# Fitting an antibody to a DUF1508 domain-containing protein

The site on this DUF1508 domain-containing protein poses an awkward chemical problem. Glycines and alanines leave stretches of helix with little side chain to grip, while long, charged arginines and glutamates stand right beside them. A binder has to lie close against the former and accommodate the latter. All structures and binding outcomes here are computed predictions, and none comes from an assay.

Target sequence: MRILIDRDSNGHYRWRLVRRTPHGADVLARGVRGYPDERSCQDAAGLVGRASGEAMLIVQRSDGHWQWAISGPDGERLAESPAIFTDAAACGRALEDLRRASNGARTG

Starting antibody Fv: VH: QVQLVQSGAEVKKPGSSVKVSCKASGGSSSNYYFSWVRQAPGQGLEWMGGIRTRYGTANYAQKFQGRVTITADESTSTAYMELSSLRSEDTAVYYCARIYSFAFYALDIWGQGTMVTVSS VL: DIQMTQSPSTLSASVGDRVTITCRASRDTQGLVAWYQQKPGKAPKLLIYLADVLESGVPSRFSGSGSGTEFTLTISSLQPDDFATYYCQQGNPNYHFTFGGGTKVEIK

Structure prediction before any mutation:
């Protein structure tokens, strides 16, 4: 897995977490806000791999589909799923798969 | 490694109240969802309610609404369950348990249990 | 609240047997179903969550399946350590948690 950082037209940095596949690259997670410099964006993306379980949640959208999110220490949204899901378990499983792949040795 | 440590066993008279504590230790976070689950001798598991420590809002099973009060102290990572108007049918082991994540709603870590005996 | 109907209530089996336990929900659980093992005098232990995700450290002979309202716990080859009582639990965020009535797996 790799972190890709892009600069937007306002000079802010945004991150995506990607995995290469035989068919290209899958976006596994994305940052929900912009950062003033590349280092702070990189640090924010690194926090996703270290997120504790209580920072992880699933949200049912108004259309009835599900999306996962990761909250920061102050309750702000730091990350979200790029895809939406038809049921809660599929959404939770996608987040759990990402957590295990990002930090398979993480405890707690 | 996170552990949940509960207060010790209690013997109570009918009509009294009991308050059981559950402290989380060994983790890096204090913001948990704690659940309380009881088990009468020879019986199954019964969810009583739970609380998210950050927001302090408790949620109760309908059977226990009005008799149970669940509170939390985020600064000490401790949850409390108080059951009032005790009857002999309330004799049970009372467990606290943690939801690891609000994405999974499964109880991944359990306390050792607190035996509460209600007898005259 | 969602009722969870677990069957059978008691099951006699021998070491090496394939064991199947079923849990039915009164309404759609969104797949947020967990399975627990409990031995006498001990707290329950999480085996499976999100219907089919195996908890870390749980032997691979345990598996879960199901969606919607019907869920199954399977032990592919029963071992002596597996004689215990098993509970399903639903935790759909829109409803309170509920447990199945339990299945005691006994030596034949």
């Amino acid at each position: 897995m790799r972190i890709l950082i892009d600069r937007d037209s306002n000079g802010h940095y945004r991150w995506r977490l990607v995995r290469r596949t035989p068919h290209g690259a899958d976006v596994l997670a994305r940052g929900v806000r912009g950062y003033p410099d590349e280092r702070s964006c990189q640090d924010a993306a690194g926090l996703v791999g270290r997120a504790s379980g209580e920072a992880m949640l699933i949200v049912q959208r108004s259309d009835g589909h599900w999306q996962w999110a990761i909250s920061g220490p102050d309750g702000e949204r730091l990350a979200e799923s790029p895809a939406i899901f038809t049921d809660a378990a599929a959404c939770g499983r996608a987040l759990e798969d990402l957590r295990r792949a990002s930090n398979g040795a993480r405890t707690g | 490694q996170v552990q949940l440590v509960q207060s010790g066993a209690e013997v109570k008279k009918p009509g009294s109240s009991v308050k059981v504590s559950c402290k989380a230790s060994g983790g890096s976070s204090s913001n948990y969802y704690f659940s309380w689950v009881r088990q009468a001798p020879g019986q199954g598991l019964e969810w009583m309610g739970g609380i998210r420590t950050r927001y302090g809002t408790a949620n109760y099973a309908q059977k226990f609404q009005g008799r149970v009060t669940i509170t939390a102290d985020e600064s000490t990572s401790t949850a409390y369950m108080e059951l009032s108007s005790l009857r002999s049918e309330d004799t049970a082991v009372y467990y606290c348990a943690r939801i690891y994540s609000f994405a999974f709603y499964a109880l991944d870590i359990w306390g050792q249990g607190t035996m509460v005996t209600v007898s005259s | 609240d969602i009722q969870m109907t677990q069957s059978p209530s008691t099951l006699s089996a021998s070491v090496g047997d394939r064991v199947t336990i079923t849990c039915r929900a009164s309404r759609d659980t969104q797949g947020l179903v967990a399975w627990y093992q409990q031995k006498p005098g001990k707290a329950p232990k999480l085996l499976i969550y999100l219907a089919d995700v195996l908890e870390s450290g749980v032997p691979s002979r345990f598996s879960g399946s199901g969606s919607g309202t019907e869920f199954t716990l399977t032990i592919s080859s029963l071992q002596p350590d597996d004689f215990a009582t098993y509970y399903c639990q639903q935790g759909n965020p829109n409803y309170h948690f509920t447990f199945g009535g339990g299945t005691k797996v006994e030596i034949k």

HC and LC mark the antibody's heavy and light chains, each numbered sequentially, and residues without a chain label belong to the target. The starting Fv is our first running best.

## HC F102V/LC L50W

HC F102, in CDR-H3, grazes target G53, M56, L57 and I58. LC L50, in CDR-L2, rests on G92 and hydrogen-bonds to R93 through its backbone. Judged against the running best, this mutant's predicted hold is far looser. No reliable pose emerges. An indole may be too bulky against the helix, but the valine could also be responsible.

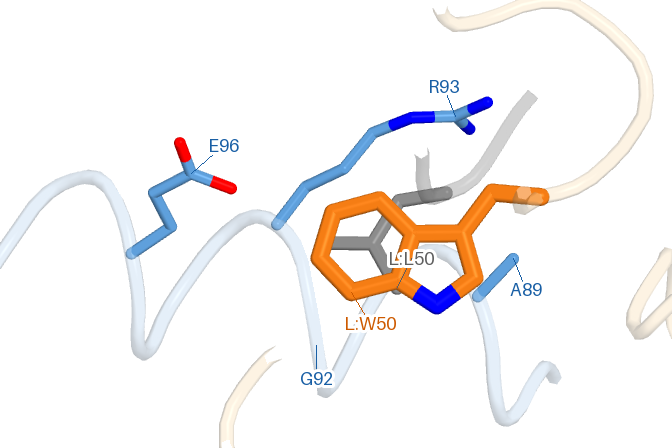
LC L50W, with the old side chain gray, the new one orange, and target A89, G92, R93 and E96 blue. The close-ups each come from a single predicted structure, whose polar contacts are dashed; a bond that most other predictions lack is treated as absent in the text.

## HC S101D

HC S101, in CDR-H3, sits against G53 and hydrogen-bonds to the backbone of G53 and M56. With aspartate there, modelled binding appears greatly diminished. The complex cannot be placed with confidence. A carboxylate cannot donate a hydrogen bond as a hydroxyl does, and its charge probably sits badly near backbone carbonyls.

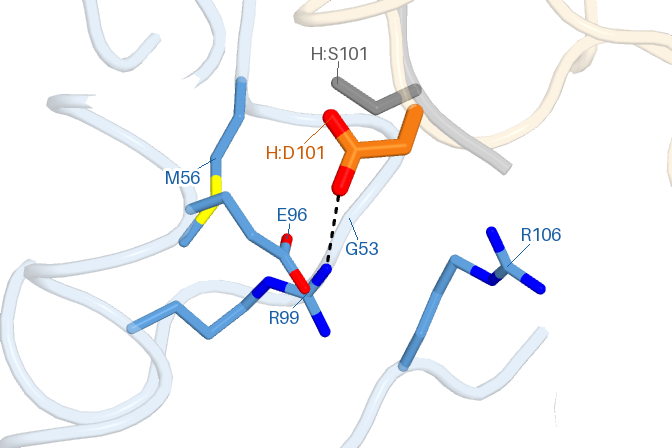
HC S101D with target G53, M56, E96, R99 and R106.

## LC L50N

Here the leucine on G92 alone changes, to a polar side chain of similar size. The mutant is predicted to underperform the running best by a wide margin. There is no trustworthy pose to inspect, but I suspect the amide must shed water without finding a partner on this patch of helix.

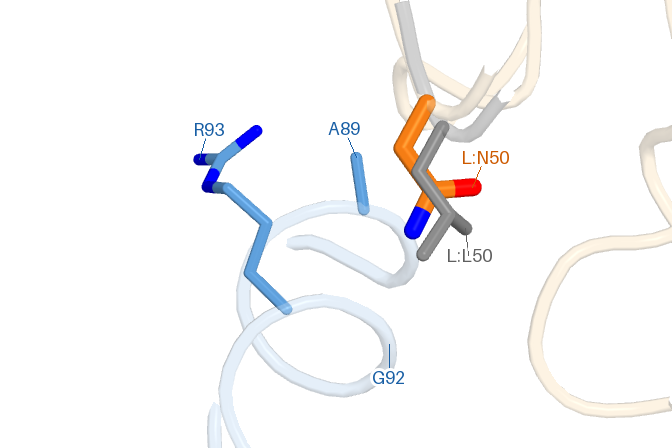
LC L50N with target A89, G92 and R93.

## HC S28T/HC Y105F

Neither HC S28 in CDR-H1 nor HC Y105 in CDR-H3 touches the target consistently. With threonine and phenylalanine installed, the Fv is expected to prove a superior binder, and it becomes the running best.

HC F105 now packs against I58, and HC T28 brushes G108. Target R106 also gains packing from HC Y100 and salt bridges to HC D108 and LC E55. Losing the hydroxyl plausibly lets the ring settle on the nonpolar isoleucine, though neither substitution is tested alone.

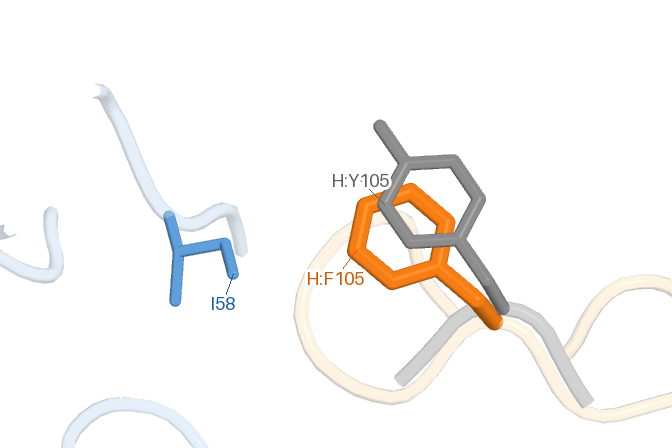
HC Y105F with target I58.

## HC Y100Q

Consider glutamine in place of HC Y100, the CDR-H3 tyrosine lying against G53 and R106. It leaves predicted binding about the same, and the tyrosine stays. Glutamine only skims G53 and E54, and the salt bridges to R106 disappear. Those bridges may be worth little, as is common for ion pairs exposed to water.

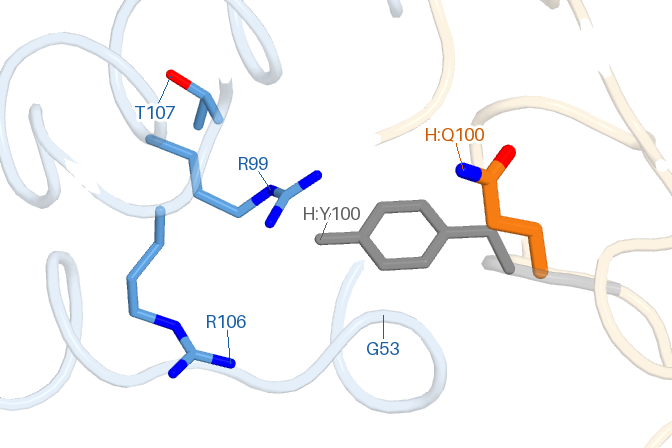
HC Y100Q with target G53, R99, R106 and T107.

## LC Q30P

LC Q30, in CDR-L1, packs against W66, D87 and A88, hydrogen-bonds to W66 and the A88 backbone, and pairs its main chain with that of A89. Against the running best, the proline mutant's computed grip is much looser.

Of those contacts only the A89 bond survives. LC L32 also leaves A88 and LC N94 loses a hydrogen bond to Q60, while HC F102 gains contact with E54. Proline presumably lacks both the reach and the polar tip that this corner needs.

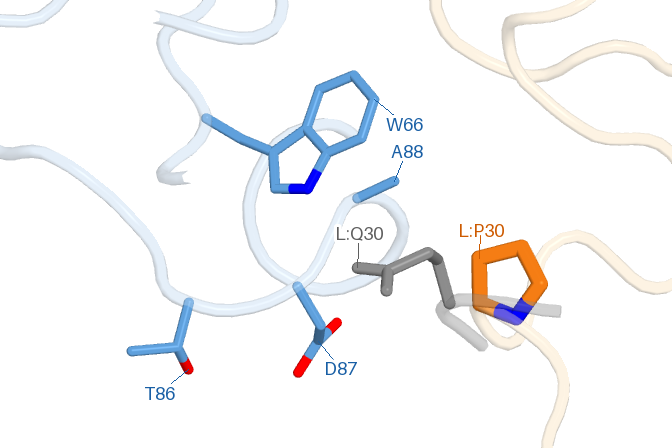
LC Q30P with target W66, T86, D87 and A88.

## HC S29A/LC L50V

HC S29, in CDR-H1, hydrogen-bonds to E54 and, backbone to backbone, to G108. LC L50 covers G92 and R93. In the presence of alanine and valine, predicted binding appears sharply diminished.

HC A29 touches E54 without those hydrogen bonds, and LC V50 keeps its backbone bond to R93 but loses the packing. A missing hydroxyl, a side chain too short for the helix, or both could explain the result.

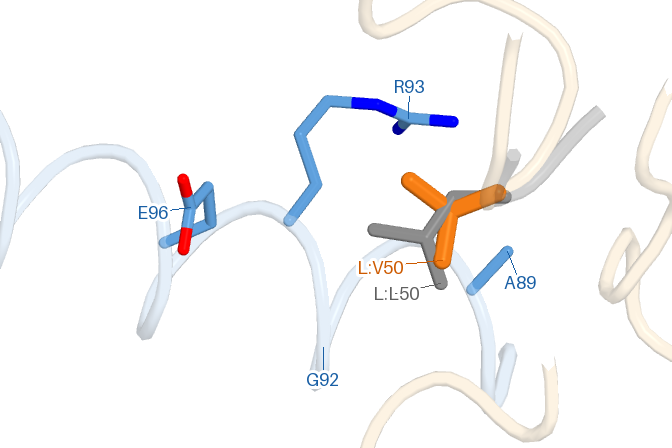
LC L50V with target A89, G92, R93 and E96.

## LC L50D

Aspartate replaces the leucine lying on G92 and R93, putting an acid beside an arginine. This mutant is computed to fall far short of the running best, and it has no dependable pose. Any attraction to R93 seems insufficient to repay the loss of nonpolar packing and the cost of desolvating a charge.

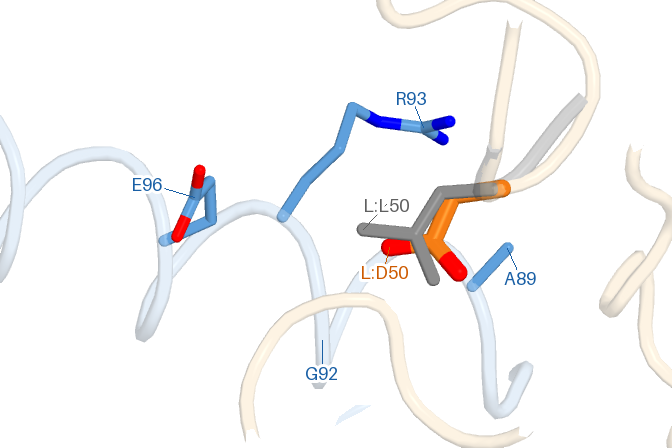
LC L50D laid onto the earlier design's pose, with target A89, G92, R93 and E96.

## LC Y95L

LC Y95, in CDR-L3, makes no persistent contact with the target. With leucine installed, the Fv is predicted to prove a better binder, and the substitution is carried forward.

The leucine does not engage the target either. Elsewhere, LC L50 extends its packing to A89, and the bond from LC N94 to Q60 is lost. The loop may settle differently, but the contacts offer no clear explanation.

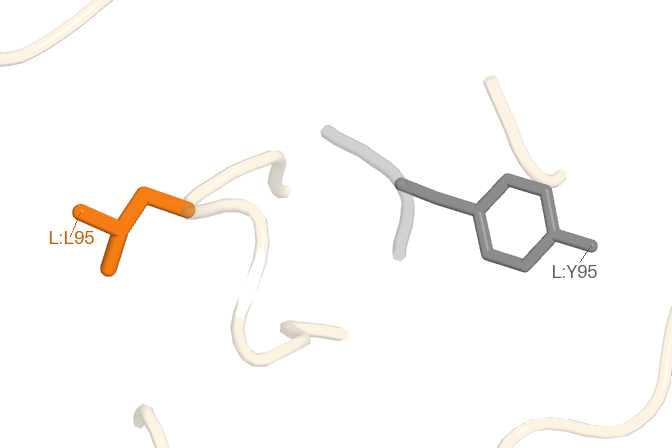
LC Y95L, with the old binder laid onto the new pose and no target residue close enough to draw.

## HC S29N/LC L50K

Take asparagine for the HC serine bonded to E54, together with lysine for the LC leucine spanning A89, G92 and R93. The pair badly hurts predicted binding, leaving no well-defined complex. Lysine would bring a positive charge near R93 and onto a patch that seems to favor leucine, although the asparagine may share the blame.

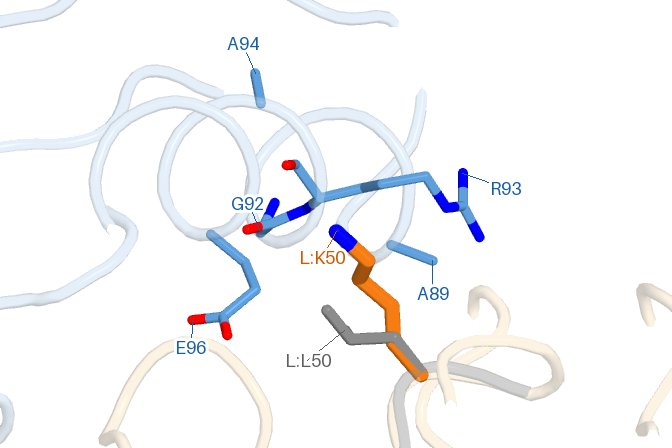
LC L50K laid onto the earlier design's pose, with target A89, G92, R93, A94 and E96.

## HC Y100L/HC A103F

In the running best, HC Y100 lies against G53 and R99 and shares a backbone hydrogen bond with E54, while HC A103 touches L57. By comparison, this mutant's modelled hold is far weaker.

HC L100 has no lasting contact, and HC F103 lies on G92 and E96 instead of L57. HC F102 loses its backbone pairing with M56 and I58, and framework residue LC Y49 no longer packs against E96. The larger ring may pull CDR-H3 off the target strand, though the leucine's part cannot be separated out.

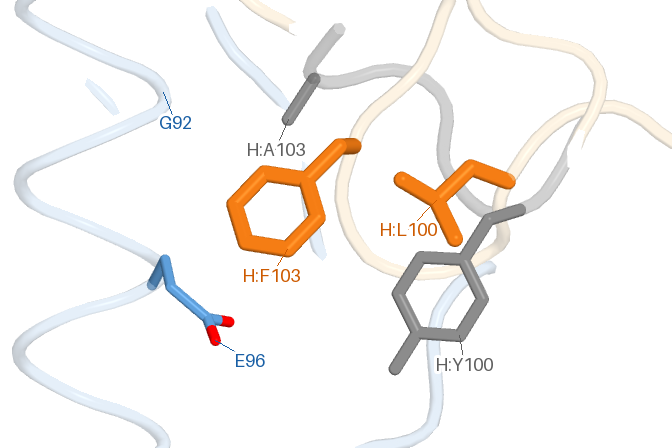
HC Y100L/HC A103F, with the old binder laid onto the new pose, and target G92 and E96.

## LC L32S/LC V53T

LC L32, in CDR-L1, rests on A88, and LC V53, in CDR-L2, just reaches R93 and R100. With hydroxyl-bearing residues at both positions, computed binding appears much reduced. No convincing pose is found. Losing the nonpolar cover over A88 is my guess at the cause, since threonine at least keeps valine's shape, but either could matter.

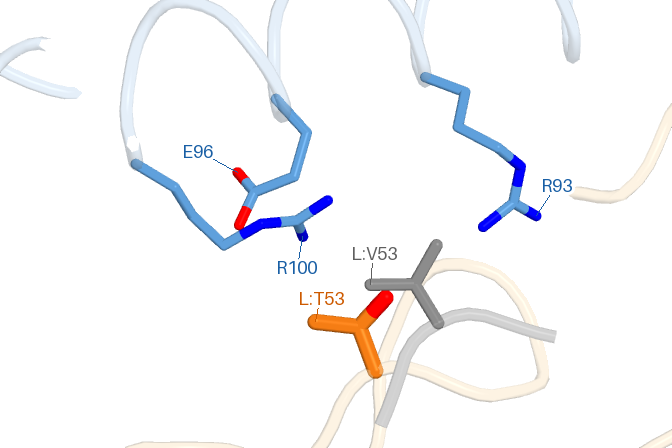
LC V53T with target R93, E96 and R100.

## HC I99L/LC D52S

HC I99, in CDR-H3, has no stable target contact, whereas LC D52, in CDR-L2, forms a salt bridge with R93. The mutant is predicted to outbind the running best, and takes its place.

HC L99 still stays off the target, and LC S52 merely grazes R93. LC Q30 gains a backbone hydrogen bond with A88, while HC Y100 loses its own with E54. The salt bridge looks dispensable here, but these contacts do not reveal which substitution helps or why.

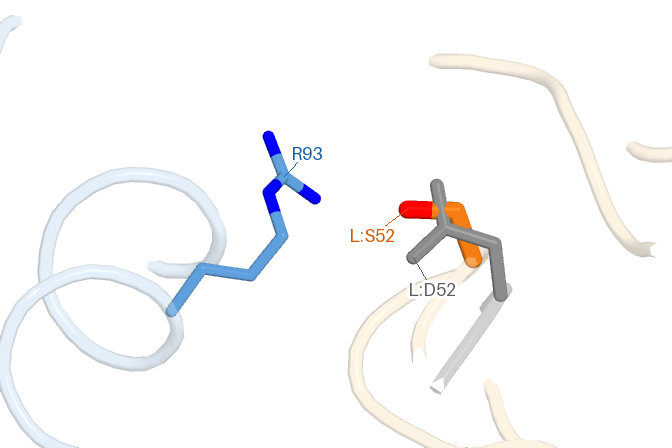
LC D52S with target R93.

## HC T28L/LC L32W

HC T28 now pairs its backbone with that of G108, and LC L32 nestles among I58, A88 and A89. With leucine and tryptophan installed, the Fv is expected to prove a far poorer binder. Its placement on the target is uncertain. Tryptophan probably overfills the space at LC 32, though the HC substitution may contribute.

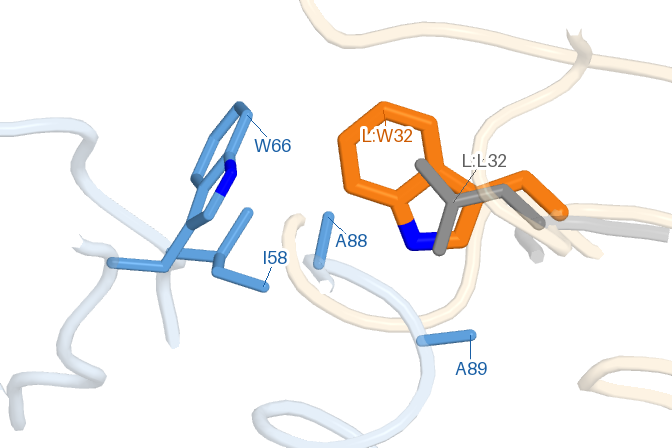
LC L32W with target I58, W66, A88 and A89.

## HC R52T/LC E55L

Let's turn to threonine for HC R52, a CDR-H2 residue that brushes E54, and leucine for LC E55, a CDR-L2 residue salt-bridged to R106. Together they hardly change predicted binding, and neither is kept.

Neither new residue holds a target contact. HC R54 gains a hydrogen bond to the P73 backbone, and HC A103 gains packing and a backbone bond with M56. Meanwhile, hydrogen bonds from HC S29 and HC Y32 to G108, and from HC Y100 to G53, are lost. The gains and losses may simply cancel.

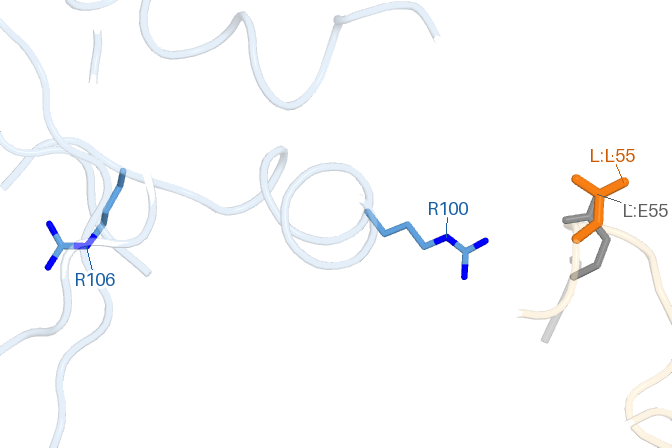
LC E55L with target R100 and R106.

## HC S28T/HC I99L/HC Y105F/LC D52S/LC Y95L

The best design overall carries these substitutions and is predicted to bind far better than the starting Fv, with a confidently modelled interface.

Final sequence: VH: QVQLVQSGAEVKKPGSSVKVSCKASGGTSSNYYFSWVRQAPGQGLEWMGGIRTRYGTANYAQKFQGRVTITADESTSTAYMELSSLRSEDTAVYYCARLYSFAFFALDIWGQGTMVTVSS VL: DIQMTQSPSTLSASVGDRVTITCRASRDTQGLVAWYQQKPGKAPKLLIYLASVLESGVPSRFSGSGSGTEFTLTISSLQPDDFATYYCQQGNPNLHFTFGGGTKVEIK

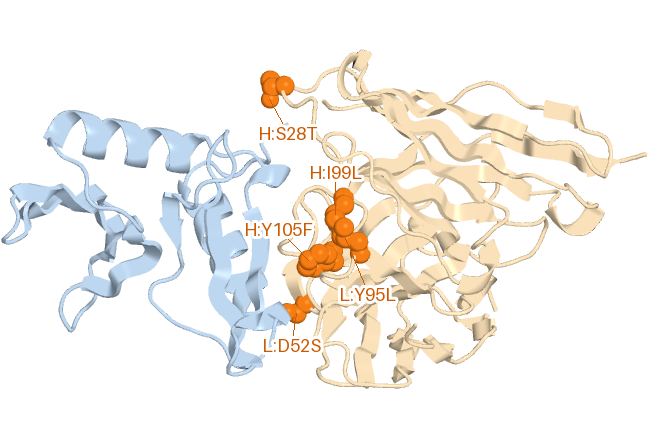
The whole final complex, with the target pale blue, the binder pale orange, and side chains that differ from the start as orange spheres.

On the light chain, the predictions favor medium-sized aliphatic side chains against the target's small helical residues: LC L50 over A89, G92 and R93, and LC L32 among I58, A88 and A89. Beside them they favor a long, hydrogen-bonding LC Q30 reaching W66. On the heavy chain, they favor a small, neutral HC S101 at G53 and, more tentatively, a small HC A103, a nonpolar HC F105 on I58 and a hydroxyl at HC 29, with the HC F102 backbone paired to M56 and I58.

The salt bridges to R93 and R106 look negotiable, as does the ring of HC Y100. The clearest things to avoid, by these predictions, are asparagine or aspartate at LC 50, aspartate at HC 101 and proline at LC 30. Mutants with paired substitutions also caution against changing the size of LC L32 or LC L50, or enlarging HC A103.